Substitutions in a nanobody against a DUF6894 protein

The target is a DUF6894 domain-containing protein from Mesorhizobium alhagi: MGQRRFGAMAKYYFDVRDNDVVYPDEDGMEQSSLANVRAEAIQTLAEYVRSTLRDETRHTLRVDVHDEDSRPVLHAVMVFEVEISGPAASGYSQ

The starting binder is a nanobody, numbered sequentially along its chain: QVQLVESGGGLVQAGGSLRLSCAASGSTSMIFLRGWYRQAPGKQRELVAAINLRGDIDYADSVKGRFTLSRDNAKNTVYLQMNSLKPEDTAVYYCNVRKRRDYWGQGTQVTVSS

Co-folded model of the target and the binder:
């Protein structure tokens, strides 16, 4: 009756890195599959961008996922930047 | 899970001040956004003020210069200082935190009499 590998929840930790700044996930989240872990990692980065980024500088964003034994599971990387182009870049028009 | 405790609402005359507070407990690491929304009768819930993980603060245009959001990380608490209150500020004010999803307080009524 060792069914833990079918539908068993395990706890994962989603540490966010924004360039040189690290935001550790001290609470973690239970997930039932690697696909759910991947989806949660993507959502974590998307929400960080939406809620936090305000400037035009380049951000290399990374989430590193580890399990309860601190073993690496996966990571996701997103590069974010805004470049202003053409006449708007200088404010010359006014 | 995140639990939110709101306080500080009430009745005040126009021109007066109130201070709202919202304490978070439970799983409070990695909160990306904390703040306040409000909803007046018959209107949509709208952002009032929010502070992100880096400490940047966004205000609704209608409250800029009158309301100040601040936080005390040691207490997992955010505060909304509301000065120069107007009757159009009358609404239910909801504490919000966004971790991987939104968590909402039950709301606190603010009523500004003219």
């Amino acid at each position: 009756m060792g069914q833990r590998r079918f539908g068993a929840m395990a706890k994962y930790y989603f540490d966010v890195r924004d360039n040189d700044v690290v935001y550790p996930d001290e609470d973690g989240m239970e997930q039932s599959s690697l696909a759910n872990v991947r989806a949660e990692a993507i959502q974590t980065l998307a929400e960080y961008v939406r809620s936090t980024l305000r400037d035009e500088t380049r951000h290399t964003l990374r989430v590193d996922v580890h399990d309860e034994d601190s073993r690496p599971v996966l990571h996701a990387v997103m590069v974010f930047e805004v470049e202003i182009s053409g006449p708007a870049a200088s404010g010359y028009s006014q | 899970q995140v639990q939110l405790v709101e306080s500080g609402g009430g009745l005040v005359q126009a021109g007066g001040s109130l201070r709202l507070s919202c304490a978070a407990s439970g799983s409070t690491s990695m909160i990306f956004l904390r703040g306040w929304y409000r909803q007046a009768p018959g209107k949509q819930r709208e952002l009032v003020a929010a502070i992100n993980l880096r400490g940047d603060i966004d205000y609704a245009d209608s409250v800029k210069g009158r309301f100040t959001l601040s936080r005390d990380n040691a207490k997992n608490t955010v505060y909304l200082q509301m000065n120069s209150l107007k009757p159009e500020d009358t609404a239910v004010y909801y504490c919000n935190v966004r971790k991987r999803r939104d968590y909402w307080g039950q709301g606190t009524q603010v009523t500004v009499s003219s």

All structures and binding outcomes here are computed predictions, and none has been measured.

Problem: Is predicted binding preserved, improved or reduced following F32L in the binder's CDR1 and K99L in CDR3?

Solution: Greatly reduced. Originally, F32 rests against target E47 and Y48, while K99 forms a salt bridge with target D27. The variant cannot be placed reliably, so its contacts are unknown, and neither substitution can be blamed alone. The starting design stays.

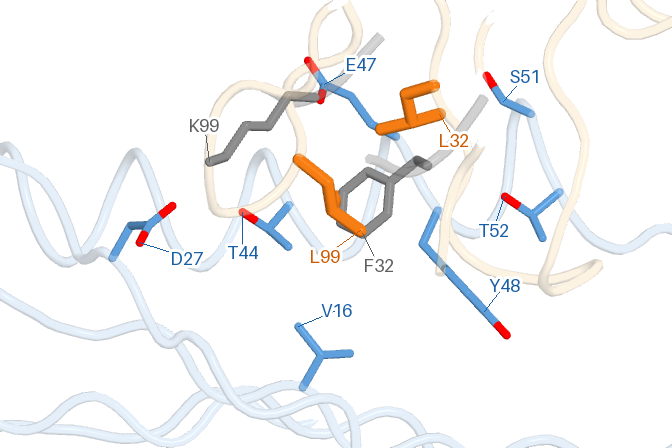
F32L and K99L near target D27, E47 and Y48, with old side chains gray, new ones orange and target residues blue. The close-ups each come from a single predicted structure, whose polar contacts are dashed; only those that persist from model to model count as bonds in the text.

Problem: Do S29R and F32M, both in CDR1, strengthen predicted binding?

Solution: No, it gets weaker. M32 still meets target E47 and Y48, but R29 keeps only a backbone hydrogen bond to target D27, losing serine's other bonds to E26 and D27. A small hydroxyl may suit this acidic loop better than a long cation, though methionine could share the blame.

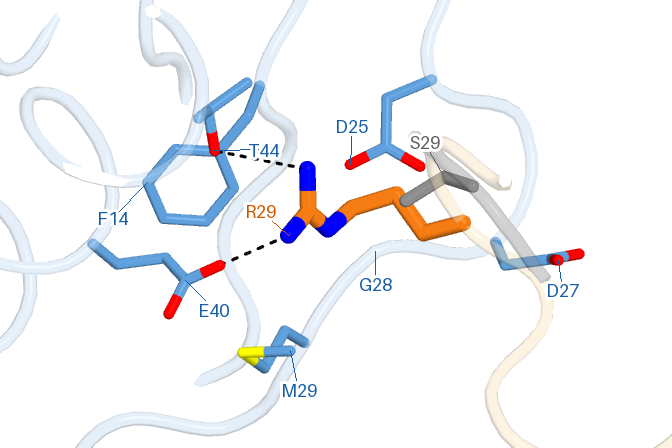
S29R near target D25 and D27, with the old binder laid onto the new pose.

Problem: If we swap in M30L in CDR1 and D56I in CDR2, is the binder predicted to hold on differently?

Solution: Yes, it holds on better. L30 retains methionine's contacts with target V16, Y23 and D25, giving up P24. I56 lies against target R54, as aspartate did. Leucine's less flexible side chain may suit the partly hydrophobic patch, but the substitutions are not tested separately. Both enter the best design so far.

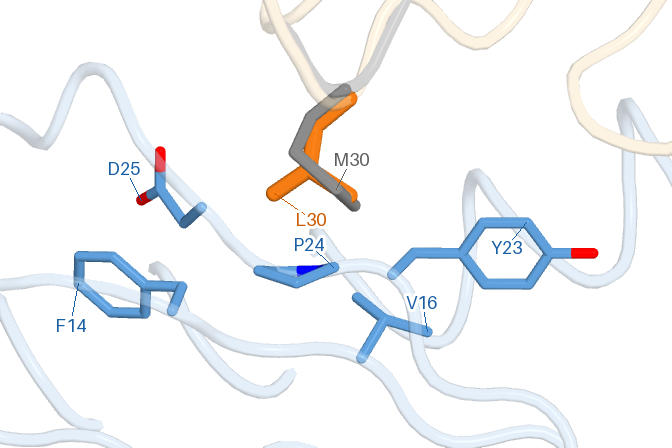
M30L beside target V16, Y23, P24 and D25.

Problem: What happens to predicted binding following R98K in CDR3?

Solution: It is roughly preserved. K98 still touches target E47 and sits near the like-charged target R50, but arginine's salt bridge to E47 is gone. That bridge appears dispensable when a long, positive side chain remains. With no gain, R98 stays.

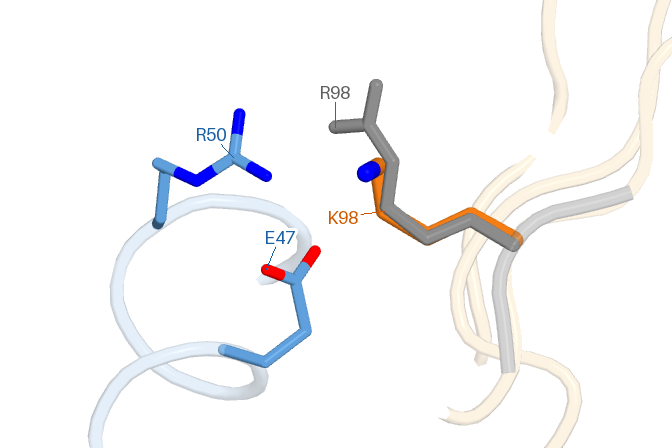
R98K beside target E47 and R50.

Problem: Do S27R in CDR1 and R98H in CDR3 strengthen predicted binding?

Solution: No, it gets much weaker. Beforehand, S27 hydrogen-bonds to target D27 and R98 pairs with target E47; afterwards, no trustworthy binding position emerges. Arginine may crowd the target's loop, or histidine may lack the reach and charge of R98. Both are discarded.

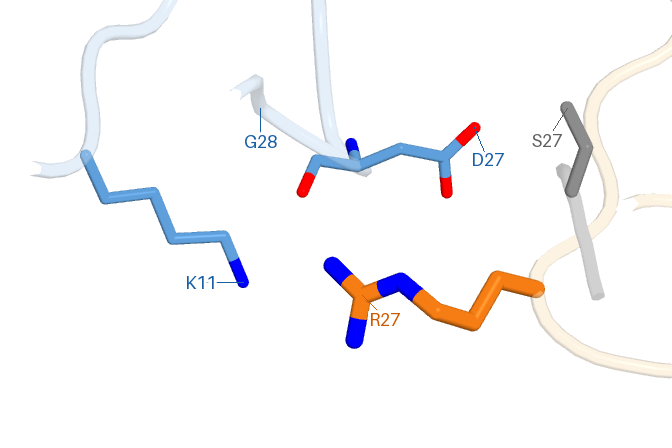
S27R near target D27 and G28, with the variant laid onto the earlier pose.

Problem: With N52D in CDR2, is the binder expected to hold on differently?

Solution: Yes, its hold weakens. Asparagine hydrogen-bonds to the backbone of target S51 and T52, whereas aspartate merely touches T52. Aspartate has no amide to donate to a backbone carbonyl, a likely cause. Contacts shift elsewhere too: binder F32 gains target V16 and T44, while binder S27, L33 and I56 lose interactions.

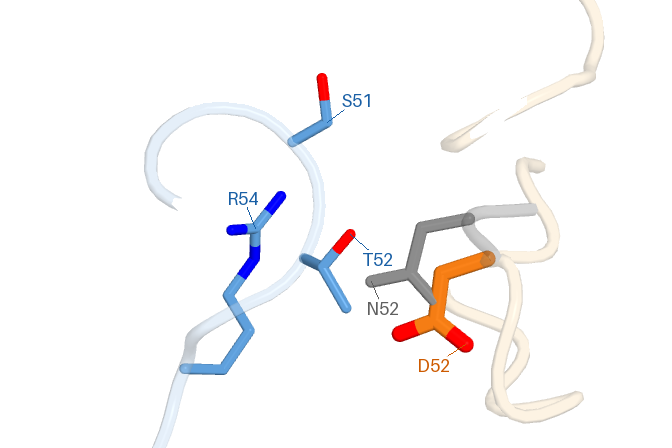
N52D beside target S51 and T52.

Problem: Is predicted binding preserved, improved or reduced following L33R in CDR1 and K99G in CDR3?

Solution: Improved. R33 keeps leucine's contact with target S51 but approaches the like-charged target R54, and G99 gives up the salt bridge to target D27, only grazing E47. These contacts do not explain the gain. A small repositioning might, since binder S29 now hydrogen-bonds to target D25 and binder R54 pairs with target D18, although other hydrogen bonds disappear. Both substitutions join the best design so far.

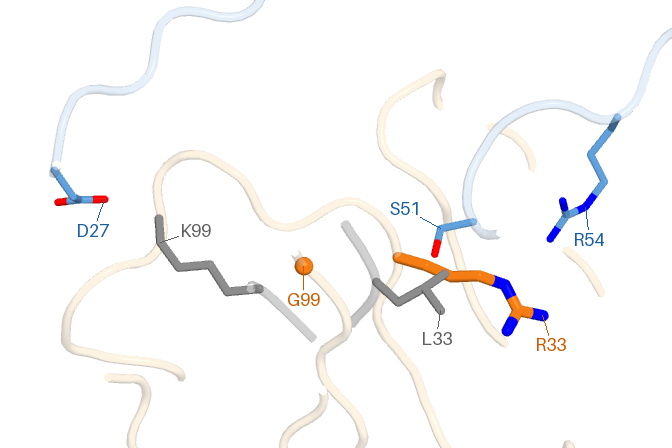
L33R and K99G with target D27, S51 and R54.

Problem: Does I56R in CDR2 strengthen predicted binding?

Solution: No, it stays about the same. Arginine lies against target R54 just as isoleucine does. Even a like charge is tolerated, suggesting that this position is not very selective. I56 is retained.

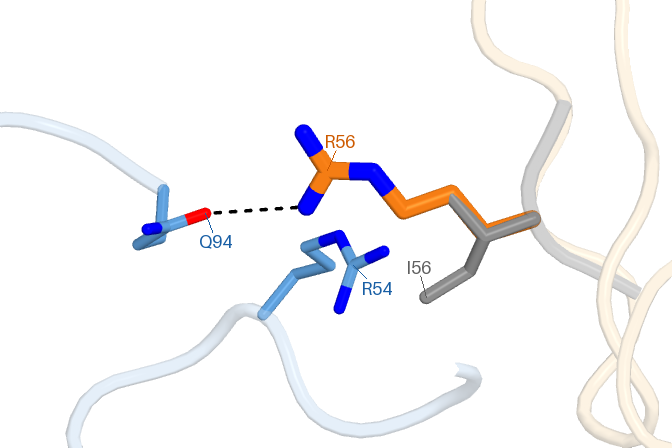
I56R near target R54 and Q94.

Problem: If we swap in R100E in CDR3, does the modelled hold change?

Solution: Yes, it weakens drastically. R100 forms salt bridges with target D25 and E40, lies along M29 and T44, and hydrogen-bonds through its backbone to Q43. With glutamate, the model finds no dependable arrangement. A negative charge between those acids probably turns attraction into repulsion.

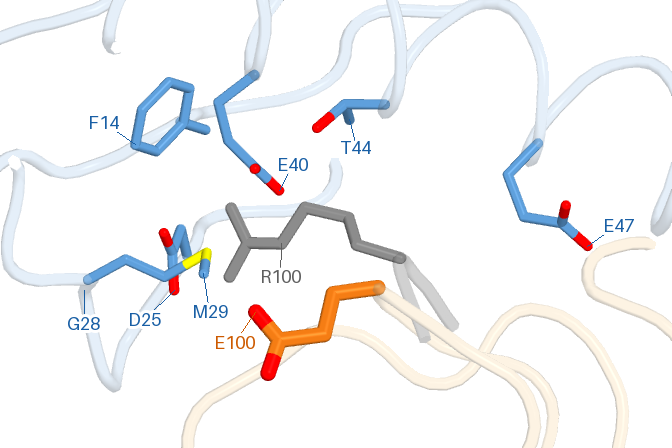
R100E near target D25, M29 and E40, with the variant laid onto the earlier pose.

Problem: How does predicted binding fare following L53W and I56V in CDR2?

Solution: It is reduced. Tryptophan keeps leucine's contacts with target Y23 and Y48, adds V21 and T52, and hydrogen-bonds to Y48. The shorter V56 loses steady contact with target R54. Either that loss or an awkward fit of the bulky ring could be responsible; extra contacts do not guarantee improvement.

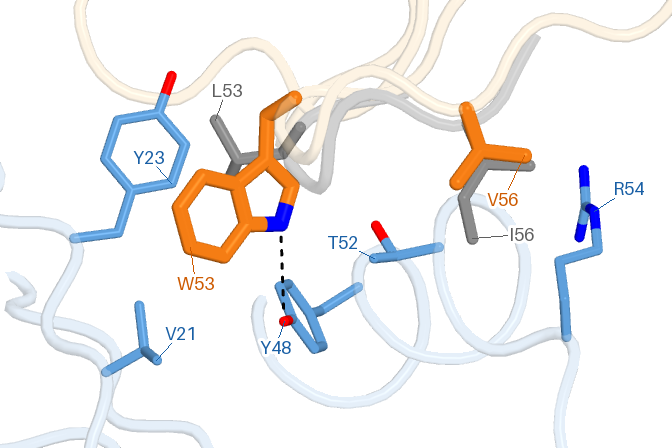
L53W and I56V with target V21, Y23, Y48, T52 and R54.

Problem: Do N52S in CDR2 and R100F in CDR3 strengthen predicted binding?

Solution: No, it gets far weaker. S52 only brushes target S51 and T52, without the hydrogen bond to T52's backbone. F100 nestles against target F14, D25, M29 and T44 but cannot form arginine's salt bridges. Hydrophobic contact apparently fails to make up for the combined polar losses.

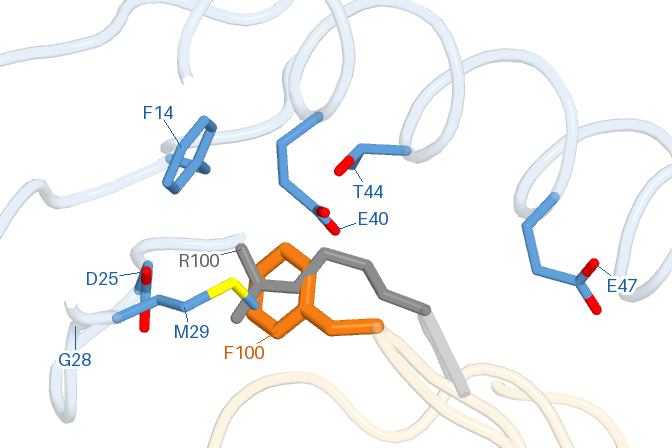
R100F among target F14, D25, M29, E40 and T44.

Problem: With D58Y in CDR2, is the binder predicted to hold on differently?

Solution: Not really; it holds much as before. Tyrosine replaces a salt bridge to target R54 with close contact, while binder I56 loses touch with that arginine. Aromatic rings can lie favorably against arginine, which may offset the losses. D58 stays.

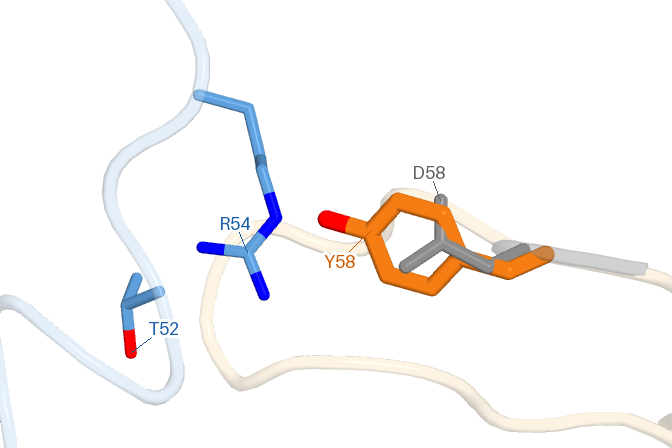
D58Y near target T52 and R54.

Problem: Is predicted binding preserved, improved or reduced following G26Y in CDR1 and R101K in CDR3?

Solution: Sharply reduced. Tyrosine, like glycine, scarcely reaches target D27. K101 loses arginine's salt bridge to target E40, and the hydrogen bonds from binder S29 to target D25 and binder R100 to target Q43 vanish too. Lysine may be too short here, though replacing a flexible glycine could also disturb CDR1.

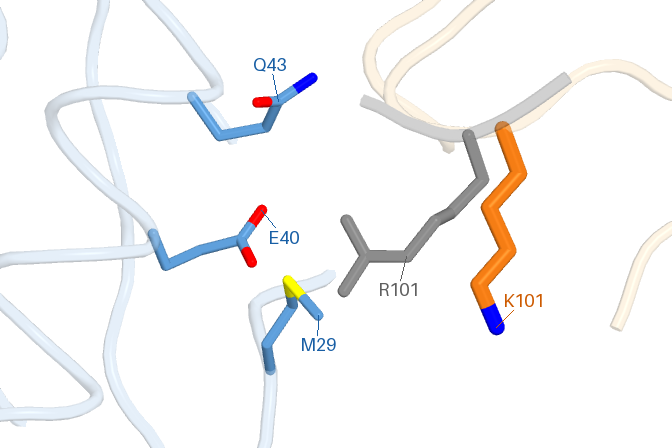
R101K near target M29, E40 and Q43.

Problem: Do F32Q in CDR1 and I56L in CDR2 strengthen predicted binding?

Solution: No, it gets much weaker. L56 still touches target R54. Q32 keeps contact with target E47 and Y48 and adds hydrogen bonds to the backbone of T44 and Y48, yet binder R100 loses target T44 and its salt bridge to E40. Removing the aromatic ring may unsettle the fit along this helix, although the substitution is not isolated.

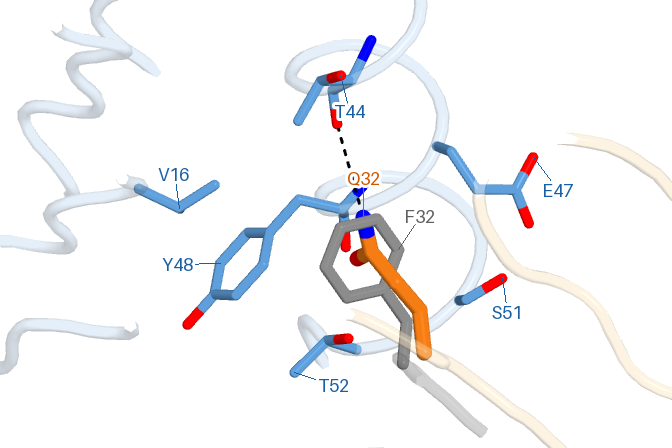
F32Q beside target T44, E47 and Y48.

Problem: If we swap in N52H in CDR2, does the expected hold change?

Solution: Yes, it loosens. Histidine touches target T52 without bonding to its backbone, and binder I56 slips off target R54. Aspartate and serine also lose this bond, suggesting that asparagine has the length and geometry to make it.

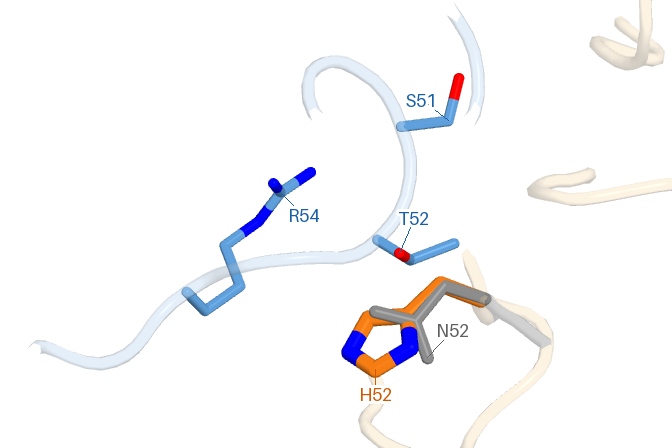
N52H near target S51, T52 and R54.

Problem: What happens to predicted binding following S27H and T28N in CDR1?

Solution: It is reduced. H27 still leans on target D27, and N28 preserves the backbone hydrogen bond to it. The contacts are essentially unchanged and leave the decline unexplained. Neither substitution is kept.

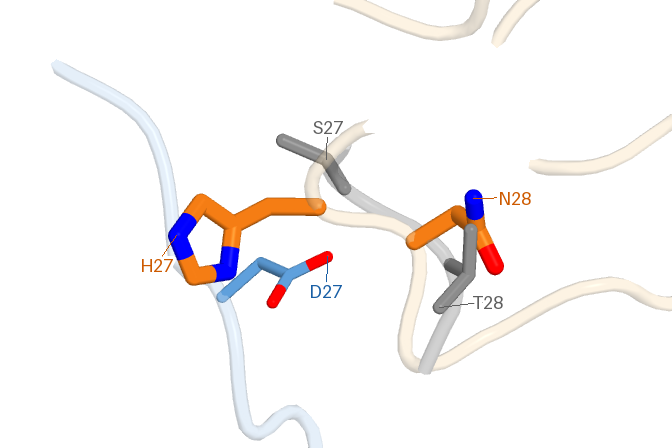
S27H and T28N beside target D27.

Problem: Do F32V in CDR1 and R98G in CDR3 strengthen predicted binding?

Solution: No, it gets far weaker. F32 covers target E47 and Y48, and R98 meets E47 and R50; the variant's placement is too uncertain to assign contacts. Shrinking both side chains plausibly removes much of the surface supporting this target helix.

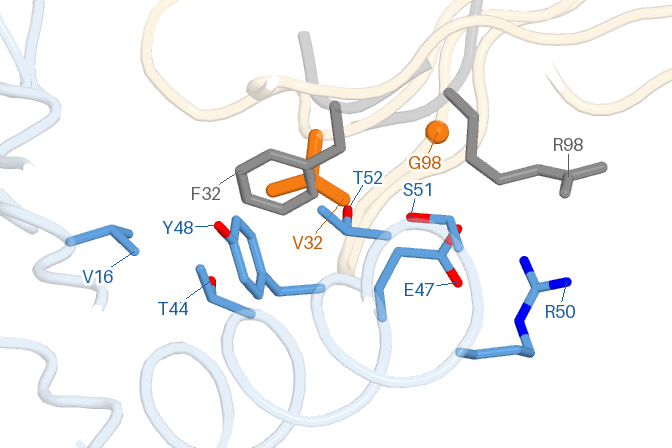
F32V and R98G near target E47, Y48 and R50.

Problem: With L53I in CDR2, is the binder predicted to hold on differently?

Solution: Yes, it holds on better. Isoleucine keeps leucine's contact with target Y23 and trades Y48 for T52. The two side chains have equal size and similar hydrophobicity, so the gain probably comes from shape, with isoleucine branching nearer the backbone. L53I is carried forward.

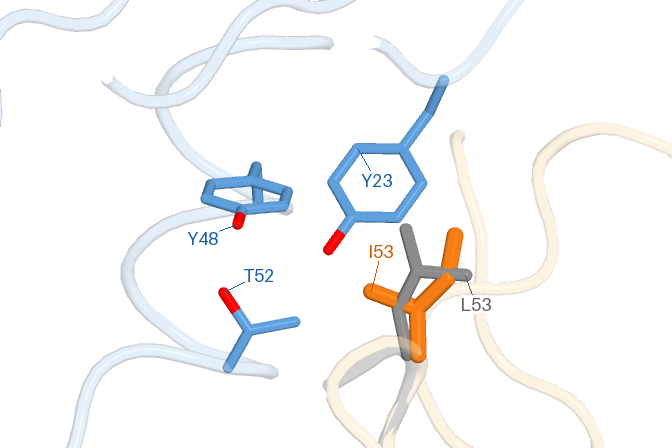
L53I among target Y23, Y48 and T52.

The best design overall carries M30L, L33R, L53I, D56I and K99G, has a confidently modelled interface, and is predicted to bind far better than the starting design: QVQLVESGGGLVQAGGSLRLSCAASGSTSLIFRRGWYRQAPGKQRELVAAINIRGIIDYADSVKGRFTLSRDNAKNTVYLQMNSLKPEDTAVYYCNVRGRRDYWGQGTQVTVSS

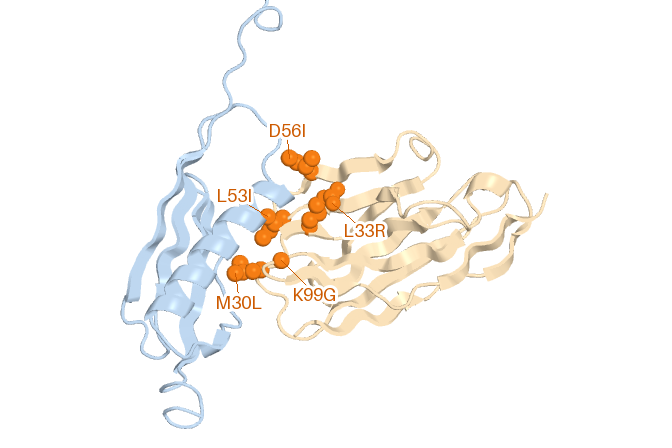
The final complex, with the target pale blue, the binder pale orange and side chains that differ from the start as orange spheres.

What does this target want from a binder? The predictions favor arginine at binder position 100, facing target D25 and E40, supported by R101 at E40. They favor small polar residues at binder positions 27 to 29 along the acidic loop around target D27, and asparagine at 52 to bond with the backbone of target T52.

On the target's hydrophobic surface around V16, Y23 and Y48, the preferred binder residues are leucine at 30, phenylalanine at 32 and isoleucine at 53. Every variant replacing F32 fares worse, though always with a second substitution. Binder position 98 accepts arginine or lysine beside target E47, and positions 56 and 58 tolerate varied chemistry beside target R54. R33 and G99 are supported only as a pair.

The predictions argue against a negative charge at binder position 100, against losing the amide at 52 and, less certainly, against shrinking 32 and 98 or enlarging 27, 29 and 53. Added contacts alone are a poor guide, especially when they come at the cost of the salt bridges to target D25 and E40.